# Minibinder design against YabA

The target is YabA, a DNA replication initiation control protein from Eubacteriales; the sequence used may be one domain of it. The binding site combines helix and loop residues near the C-terminus with part of a helix nearer the N-terminus.

Target sequence: MEIKIQDISKDLSKIKKYVHTLEEENIKLKGELARQILGGEGELVSAGAAFTNPEDEGMARLTRLYEQGFHVCNLNFGAKRNDQCLFCAALLQRTGGD

Starting design, a 66-residue helical minibinder: SEAEKKAKVKKMIKNGKAQLKEAEKHMPKAAKKGLKILDENEDEDDEEKVLKIAARINDIMLKAQS

Here is the predicted structure of the unmutated complex.
């Protein structure tokens, strides 16, 4: 006789694994997008002024995104902020302060 | 003011711990390292030092993604 509680528990475990995998992929994709923005190798349509300093342009875009209320850190890139973020602030200061 | 700066830093550390605890669900080794570093420095109230600590944690998390 199968125990239906054990079957439900197995299904929940599979769902948790799939959710965990999707969350990992989401963070990886957000990190890759952040690297493309910071690295400047992926061109964004950012106006015709392609000869401004790419690093300053990337930092300005990240600063504006943060000021609009979004995370720019690798942990939560693109997610809406509830408050100030330590990791965003460190990223923005590190590039701008050095 | 000094008190306002210290309160800001303490709040940022608290929020940072919550972020790392959430990240632990999908990057447990890196997030645990970051939590340990924040716990060891939870009483730090110098913004410059705390931001350097956070930058170190950012590097750990970035390396774990690659």
């Amino acid at each position: 006789m199968e125990i239906k509680i054990q079957d439900i528990s197995k299904d929940l475990s599979k769902i948790k694994k799939y959710v965990h995998t999707l969350e990992e992929e989401n963070i990886k994709l957000k990190g890759e997008l952040a690297r493309q923005i910071l690295g400047g190798e992926g061109e964004l349509v950012s106006a015709g002024a392609a000869f401004t300093n790419p690093e300053d342009e990337g930092m300005a875009r990240l600063t504006r995104l943060y000021e609009q209320g979004f995370h720019v850190c690798n942990l939560n890139f693109g997610a809406k902020r509830n408050d100030q973020c330590l990791f965003c602030a460190a990223l923005l200061q590190r590039t701008g302060g050095d | 003011s000094e008190a306002e700066k210290k309160a800001k830093v303490k709040k940022m550390i608290k929020n940072g711990k919550a972020q790392l605890k959430e990240a632990e669900k999908h990057m447990p080794k890196a997030a645990k390292k970051g939590l340990k570093i924040l716990d060891e420095n939870e009483d730090e109230d110098d913004e410059e030092k705390v931001l350097k600590i956070a930058a170190r944690i950012n590097d750990i998390m970035l390396k774990a993604q690659s």

At the start, binder Met12, Val50 and Ala54 lie against target Leu86, while binder Gln19, Leu20, Ala54, Ile57 and Asn58 surround target Phe87. Binder Lys11 forms a salt bridge with target Asp83.

All structures and outcomes here are computed predictions, assessed at the interface, and none is measured. Each step applies a mutation to the running best, which is initially the starting design.

Step 1. M61F replaces a methionine in binder helix 3 that rests on target Leu75. The binder with M61F is predicted to outbind the starting design and becomes the running best. Phe61 covers target Asn74 as well as Leu75. Binder Leu20 also reaches Leu75, and binder Asn58 gains hydrogen bonds with Asn74, although binder Lys11 loses its packing against target Asp83. The broad, rigid ring probably seats the binder better on this loop.

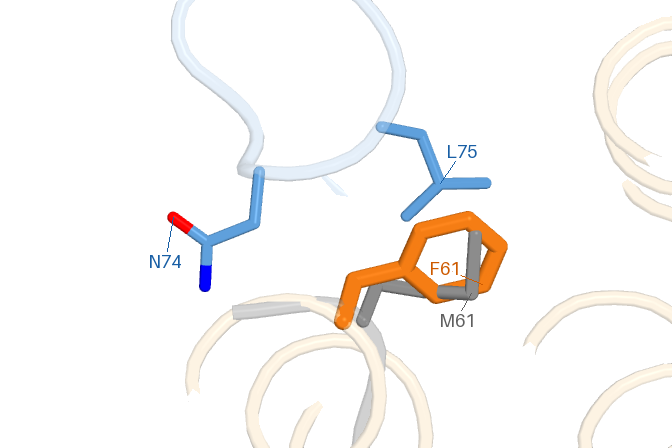
M61F near target Asn74 and Leu75, with the old binder laid onto the new pose, the old side chain gray, the new one orange and target residues blue. Dashes in these pictures mark polar contacts in a single prediction; the text goes by what most predictions agree on, which may be fewer bonds.

Step 2. A54M lengthens a helix 3 side chain that sits against target Leu86 and Phe87. With A54M, the binder is expected to bind far less tightly, so Ala54 stays. The variant cannot be placed reliably on the target. The helix likely passes too close to these hydrophobic residues to leave room for methionine.

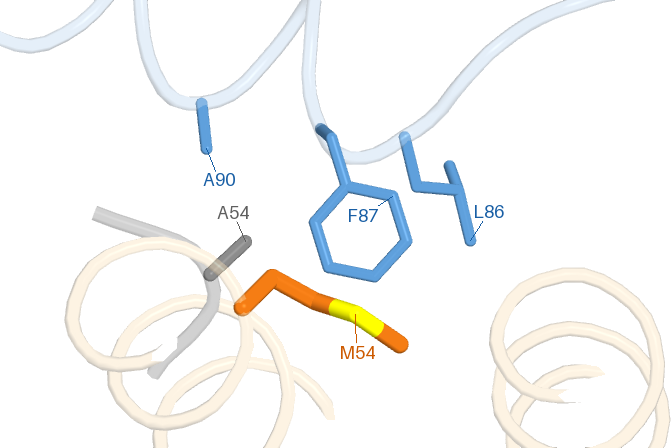
A54M beside target Leu86, Phe87 and Ala90.

Step 3. N58H changes the helix 3 asparagine that hydrogen-bonds to the backbones of target Asn74 and Phe87 and also leans on Phe87. The variant's predicted affinity for the target decreases, and it is dropped. His58 touches target Cys73 and Asn74 and keeps a bond to the Asn74 backbone, but loses Phe87. Binder Leu20 and Phe61 lose contact with target Leu75 and Asn74, respectively. The ring apparently cannot bridge the two backbone segments as the amide does.

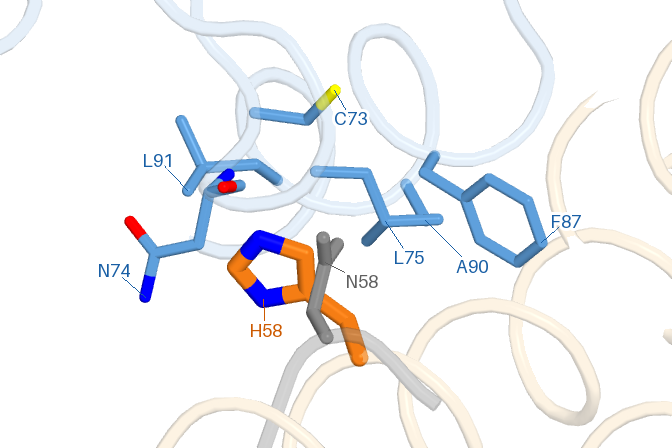
N58H among target Cys73, Asn74, Leu75 and Phe87.

Step 4. I13V shortens a helix 1 residue that only grazes target Leu86. Carrying I13V, the binder is essentially unchanged in predicted binding relative to the running best, which keeps Ile13. Val13 is just as peripheral, and a slightly smaller hydrophobic side chain seems to serve equally well.

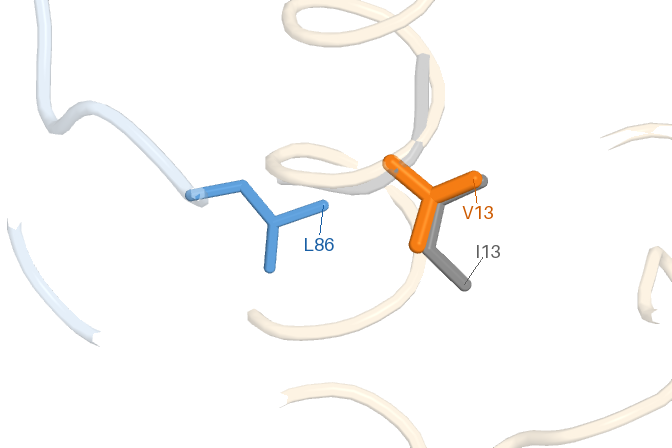
I13V near target Leu86.

Step 5. A54G removes the methyl group that binder Ala54 sets against target Leu86 and Phe87. The variant shows about the same modelled binding and is not carried forward. Gly54 only skims target Leu86, Phe87 and Ala90, and binder Phe61 loses contact with target Asn74. Together with A54M, this suggests that small size matters more here than the methyl's contacts.

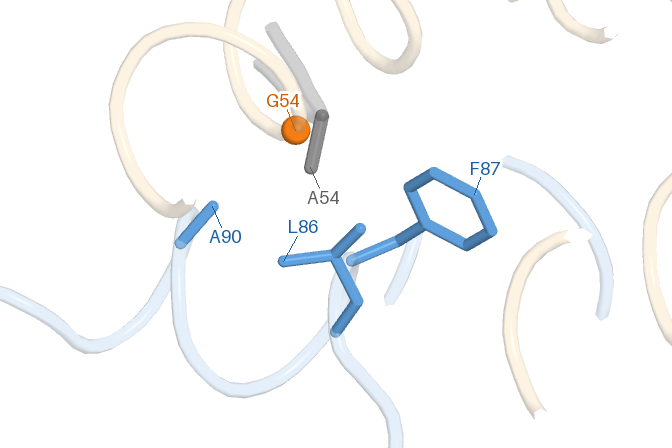
A54G beside target Leu86, Phe87 and Ala90.

Step 6. D59P replaces a helix 3 aspartate lying close to target Glu23, which is also negatively charged. The predicted consequence is weakened binding, so Asp59 remains. Pro59 hardly meets target Glu23 or Asn74, and binder Asn58 loses its hydrogen bond to the Asn74 backbone. Proline lacks the backbone NH that a helix relies on, and the resulting distortion may outweigh any relief from charge repulsion.

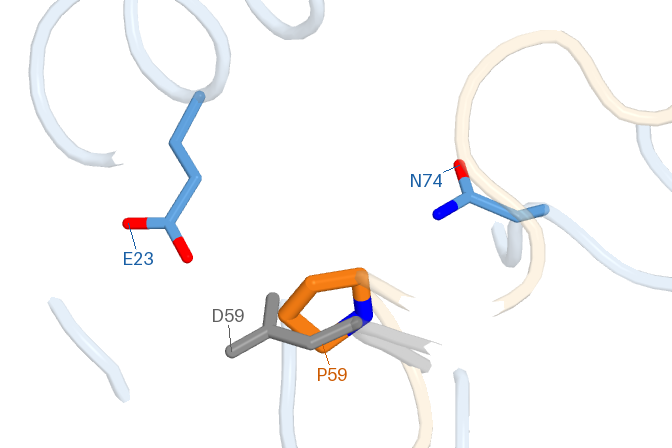
D59P near target Glu23 and Asn74.

Step 7. N15Q extends a helix 1 amide at the fringe of target Asp83 and Gln84. The binder with N15Q is predicted to roughly match the running best, which stays as it is. Gln15 hydrogen-bonds to target Asp83, and binder Ser66 meets target Leu22. The new bond may add little because it replaces similar bonds to water.

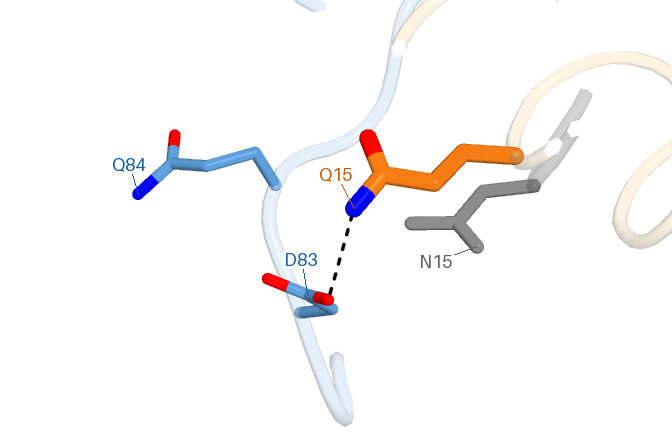
N15Q beside target Asp83 and Gln84.

Step 8. A55Y puts a large aromatic residue in helix 3, where alanine only brushes target Ala90. With A55Y, the binder is expected to bind more tightly, and the running best becomes M61F+A55Y. Tyr55 contacts target Glu23, Ala90, Leu91, Thr95 and Gly96, and binder Asp59 now rests against Glu23 too. Tyrosine probably fills vacant space between the target's N-terminal helix and its C-terminal region, where a ring with a polar tip suits the mixed surface.

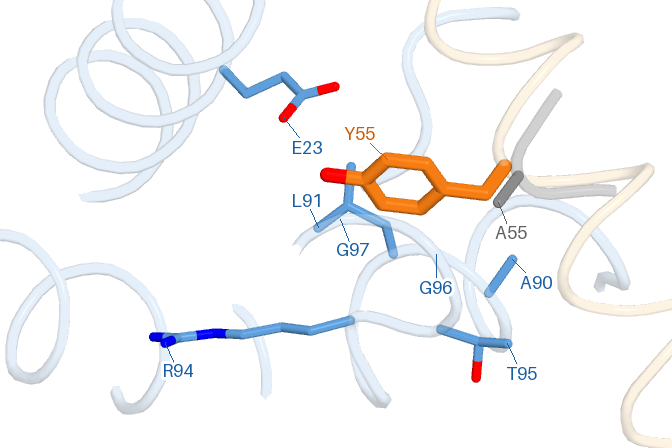
A55Y among target Glu23, Ala90, Leu91, Thr95 and Gly96.

Step 9. I13K introduces a positive charge in helix 1, where isoleucine makes marginal contact with target Leu86. The variant's computed affinity decreases, and Ile13 is retained. Lys13 is equally marginal. Binder Tyr55 and Asp59 lose contact with target Glu23, while binder Asn58 gains target Leu91. Since valine is tolerated, the charge may disturb the binder's own hydrophobic packing and shift the interface indirectly.

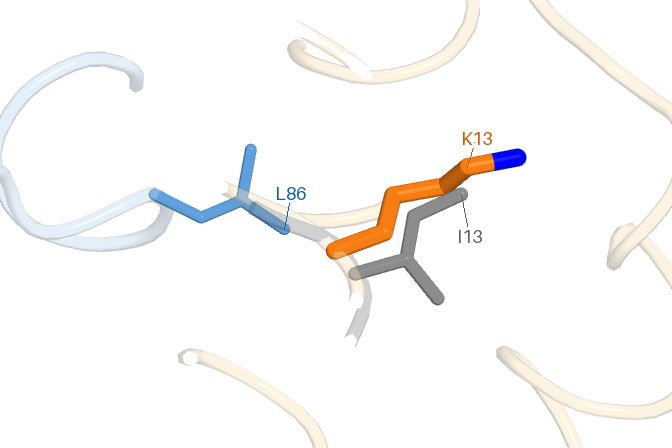
I13K near target Leu86.

Step 10. L62A trims a helix 3 leucine that lies across target Leu22, Glu23 and Asn26. Carrying L62A, the binder is impaired in predicted binding relative to the running best, so the mutation is discarded. Ala62 loses those contacts and only grazes target Asn74. Binder Tyr55 and Asp59 no longer pack against Glu23, though binder Asn58 picks up target Leu91. Leucine's nonpolar bulk appears to anchor the binder on the target's N-terminal helix.

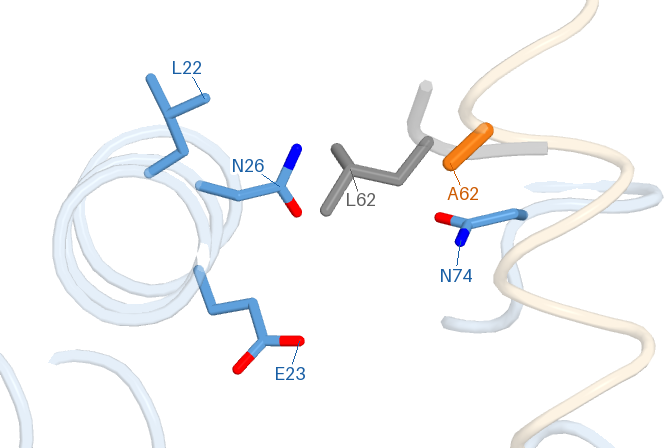
L62A with target Leu22, Glu23, Asn26 and Asn74.

Step 11. N15Q is now applied to M61F+A55Y, where binder Asn15 still makes little contact with target Asp83 and Gln84. The variant shows greatly reduced binding in the prediction and is set aside. No dependable bound arrangement emerges, so contacts cannot explain the difference from step 7. A mutation that is neutral in one background need not be neutral in another.

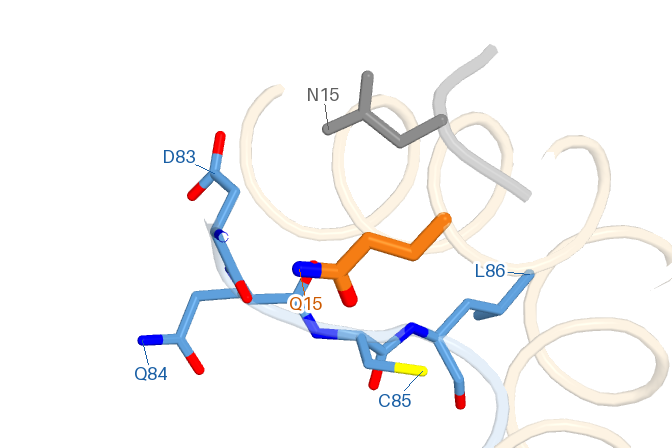
N15Q laid onto the earlier design's pose, near target Asp83, Gln84, Cys85 and Leu86.

Step 12. N58Y places tyrosine at the helix 3 position that links the backbones of target Asn74 and Phe87. The predicted consequence is severely weakened binding, and Asn58 is kept. The position of the variant on the target is uncertain. Like histidine, tyrosine probably cannot reproduce the amide's hydrogen bonds, and its greater bulk may also crowd the site.

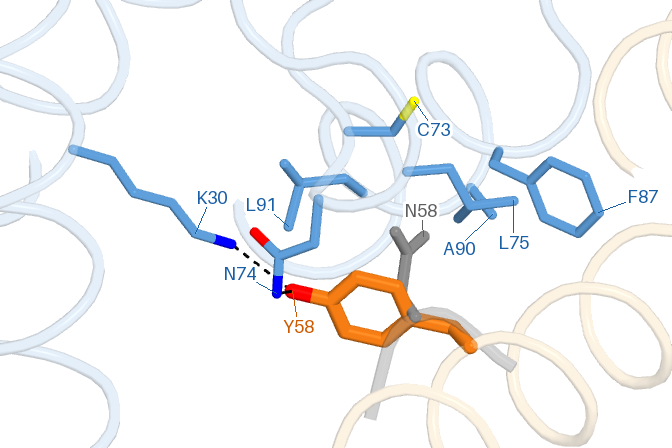
N58Y among target Asn74, Leu75, Phe87 and Leu91.

Step 13. K63V replaces a lysine late in helix 3 that scarcely reaches target Val19. The binder with K63V is predicted to outbind the running best, which becomes M61F+A55Y+K63V. Val63 has similarly slight contact with Val19, and nothing changes elsewhere, so the contacts do not explain the gain. One possibility is that a compact, uncharged residue sits more comfortably near this nonpolar spot.

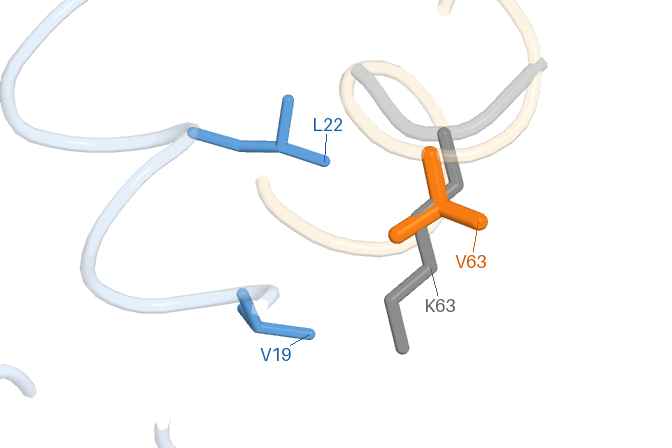
K63V near target Val19 and Leu22.

Step 14. L38V shortens a helix 2 leucine that makes only glancing contact with target Leu86 and Phe87. With L38V, the binder is expected to bind much less tightly, and Leu38 stays. The prediction gives no trustworthy complex. With so little direct contact, the leucine may act within the binder, supporting the helices that face the target.

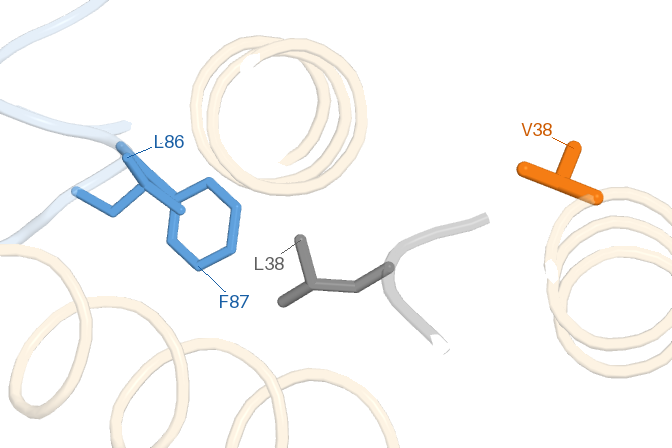
L38V laid onto the earlier design's pose, near target Leu86 and Phe87.

Step 15. K11R exchanges one positive residue for another in helix 1, at the salt bridge with target Asp83. The variant's predicted affinity is roughly maintained, and the running best keeps Lys11. Arg11 forms the same bridge, which suggests that either long, basic side chain can do this job.

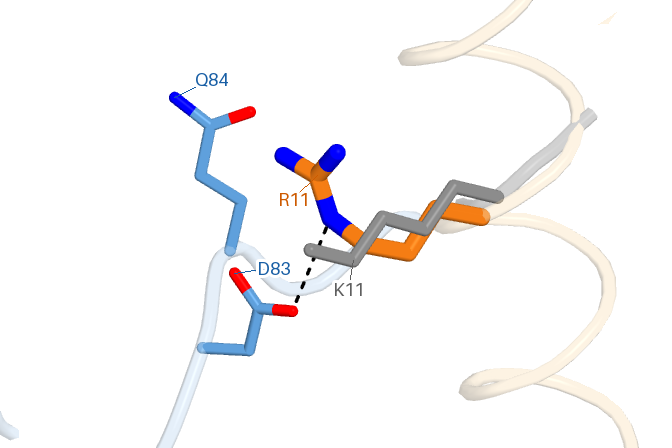
K11R beside target Asp83 and Gln84.

Step 16. L62N puts a polar amide in place of the binder leucine resting on target Leu22, Glu23 and Asn26. Carrying L62N, the binder is heavily impaired in modelled binding, and the running best stands. Asn62 only skims target Asn26 and Asn74. Binder Gln19 loses target Leu75, binder Tyr55 loses target Glu23, and binder Asn58 loses its bond to the Asn74 backbone. As with alanine, the hydrophobic anchor seems to be lost, and the cost of burying an amide may add to the penalty.

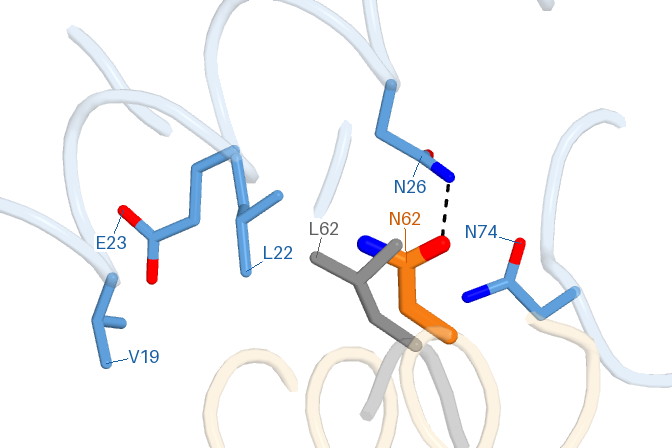
L62N with target Leu22, Glu23, Asn26 and Asn74.

Step 17. L38Q brings a polar side chain into helix 2, where leucine lies just within reach of target Leu86 and Phe87. The variant shows sharply reduced predicted binding and is not kept. It has no well-defined placement on the target. Glutamine has neither the shape nor the hydrophobicity of leucine, so it may unsettle the binder's core.

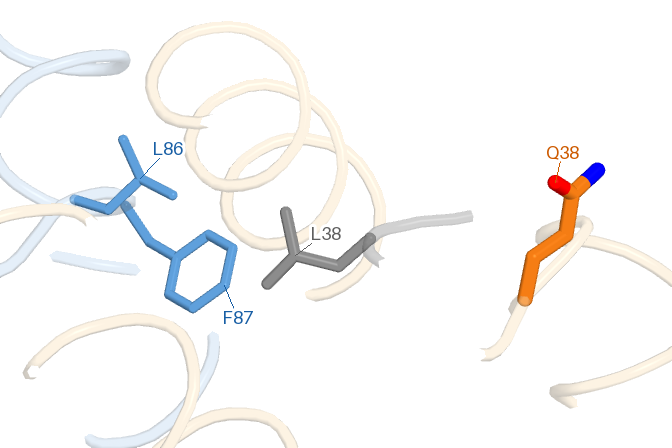
L38Q laid onto the earlier design's pose, near target Leu86 and Phe87.

Step 18. L38I swaps the same binder leucine, at the edge of target Leu86 and Phe87, for its isomer. The computed consequence is greatly weakened binding, and Leu38 again remains. No reliable complex is obtained. Isoleucine preserves size and hydrophobicity but branches closer to the backbone, so the three substitutions together point to a need for leucine's particular shape.

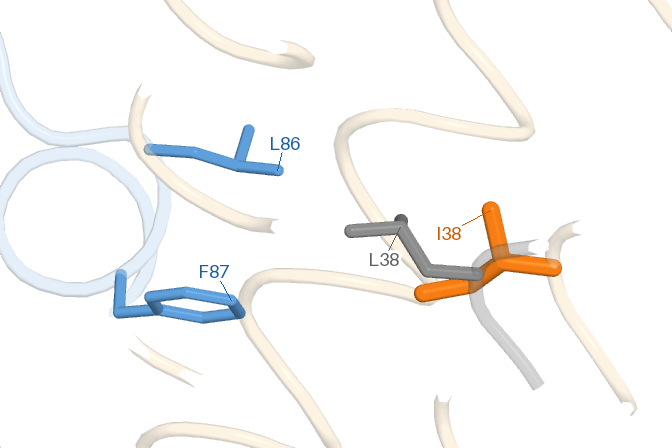
L38I laid onto the earlier design's pose, near target Leu86 and Phe87.

Step 19. L51Y enlarges a helix 3 residue nestled against target Ala89, Ala90 and Thr95. The binder with L51Y is predicted to underperform the running best by a wide margin, so Leu51 is retained. The variant's binding position is unresolved. Leucine probably already fills the available space, leaving no room for a longer, rigid side chain.

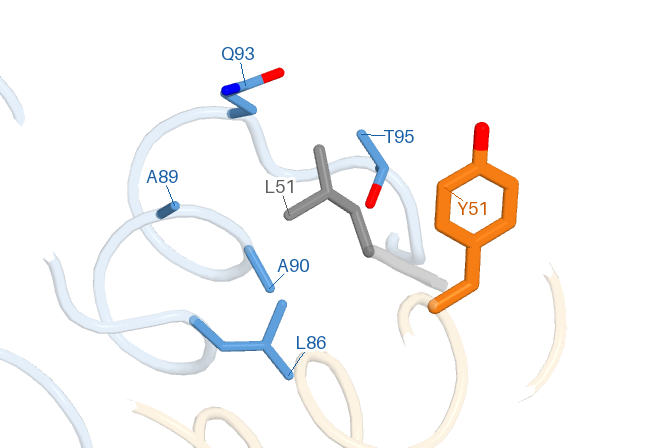
L51Y laid onto the earlier design's pose, near target Ala89, Ala90, Gln93 and Thr95.

The best design overall is M61F+A55Y+K63V. It is predicted to bind far better than the starting design, and its interface is modelled with confidence.

Final sequence: SEAEKKAKVKKMIKNGKAQLKEAEKHMPKAAKKGLKILDENEDEDDEEKVLKIAYRINDIFLVAQS

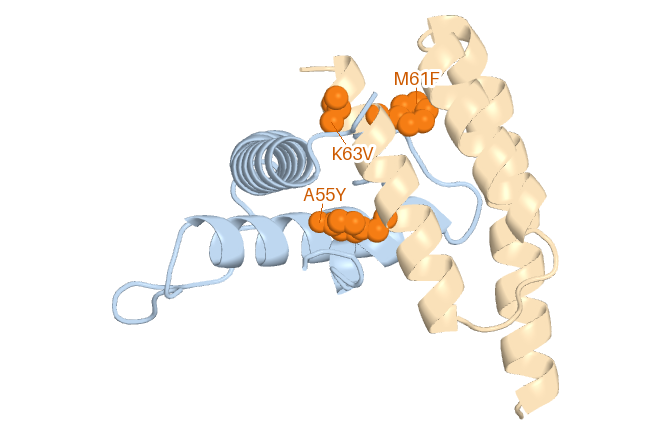
The whole final complex, with the target pale blue, the binder pale orange and the side chains of M61F+A55Y+K63V as orange spheres.

The predictions favor a binder whose helix 3 carries most of the interface, with help from helix 1. Binder Met12, Gln19, Leu20, Val50, Ala54 and Ile57 enclose the hydrophobic target pair Leu86 and Phe87, and position 54 does best when small, as alanine or glycine. Asparagine is preferred at binder position 58, where it bridges the backbones of target Asn74 and Phe87. Aromatic residues are favored where there appears to be room: binder Tyr55 against target Glu23, Ala90, Leu91 and the C-terminal loop, and binder Phe61 against target Asn74 and Leu75.

Leucine is the preferred residue among those tried at binder position 62, facing target Leu22, Glu23 and Asn26, and at position 51, facing target Ala89, Ala90 and Thr95. It is also preferred at binder position 38, despite little direct contact. Elsewhere on the binder, valine is favored over lysine at 63, isoleucine or valine suits 13, and lysine or arginine at 11 pairs with target Asp83.

On the binder, the predictions argue against a long side chain at 54, rings at 51 or 58, a small or polar residue at 62, proline at 59, lysine at 13, glutamine at 15 once Tyr55 is present, and even conservative replacements of Leu38.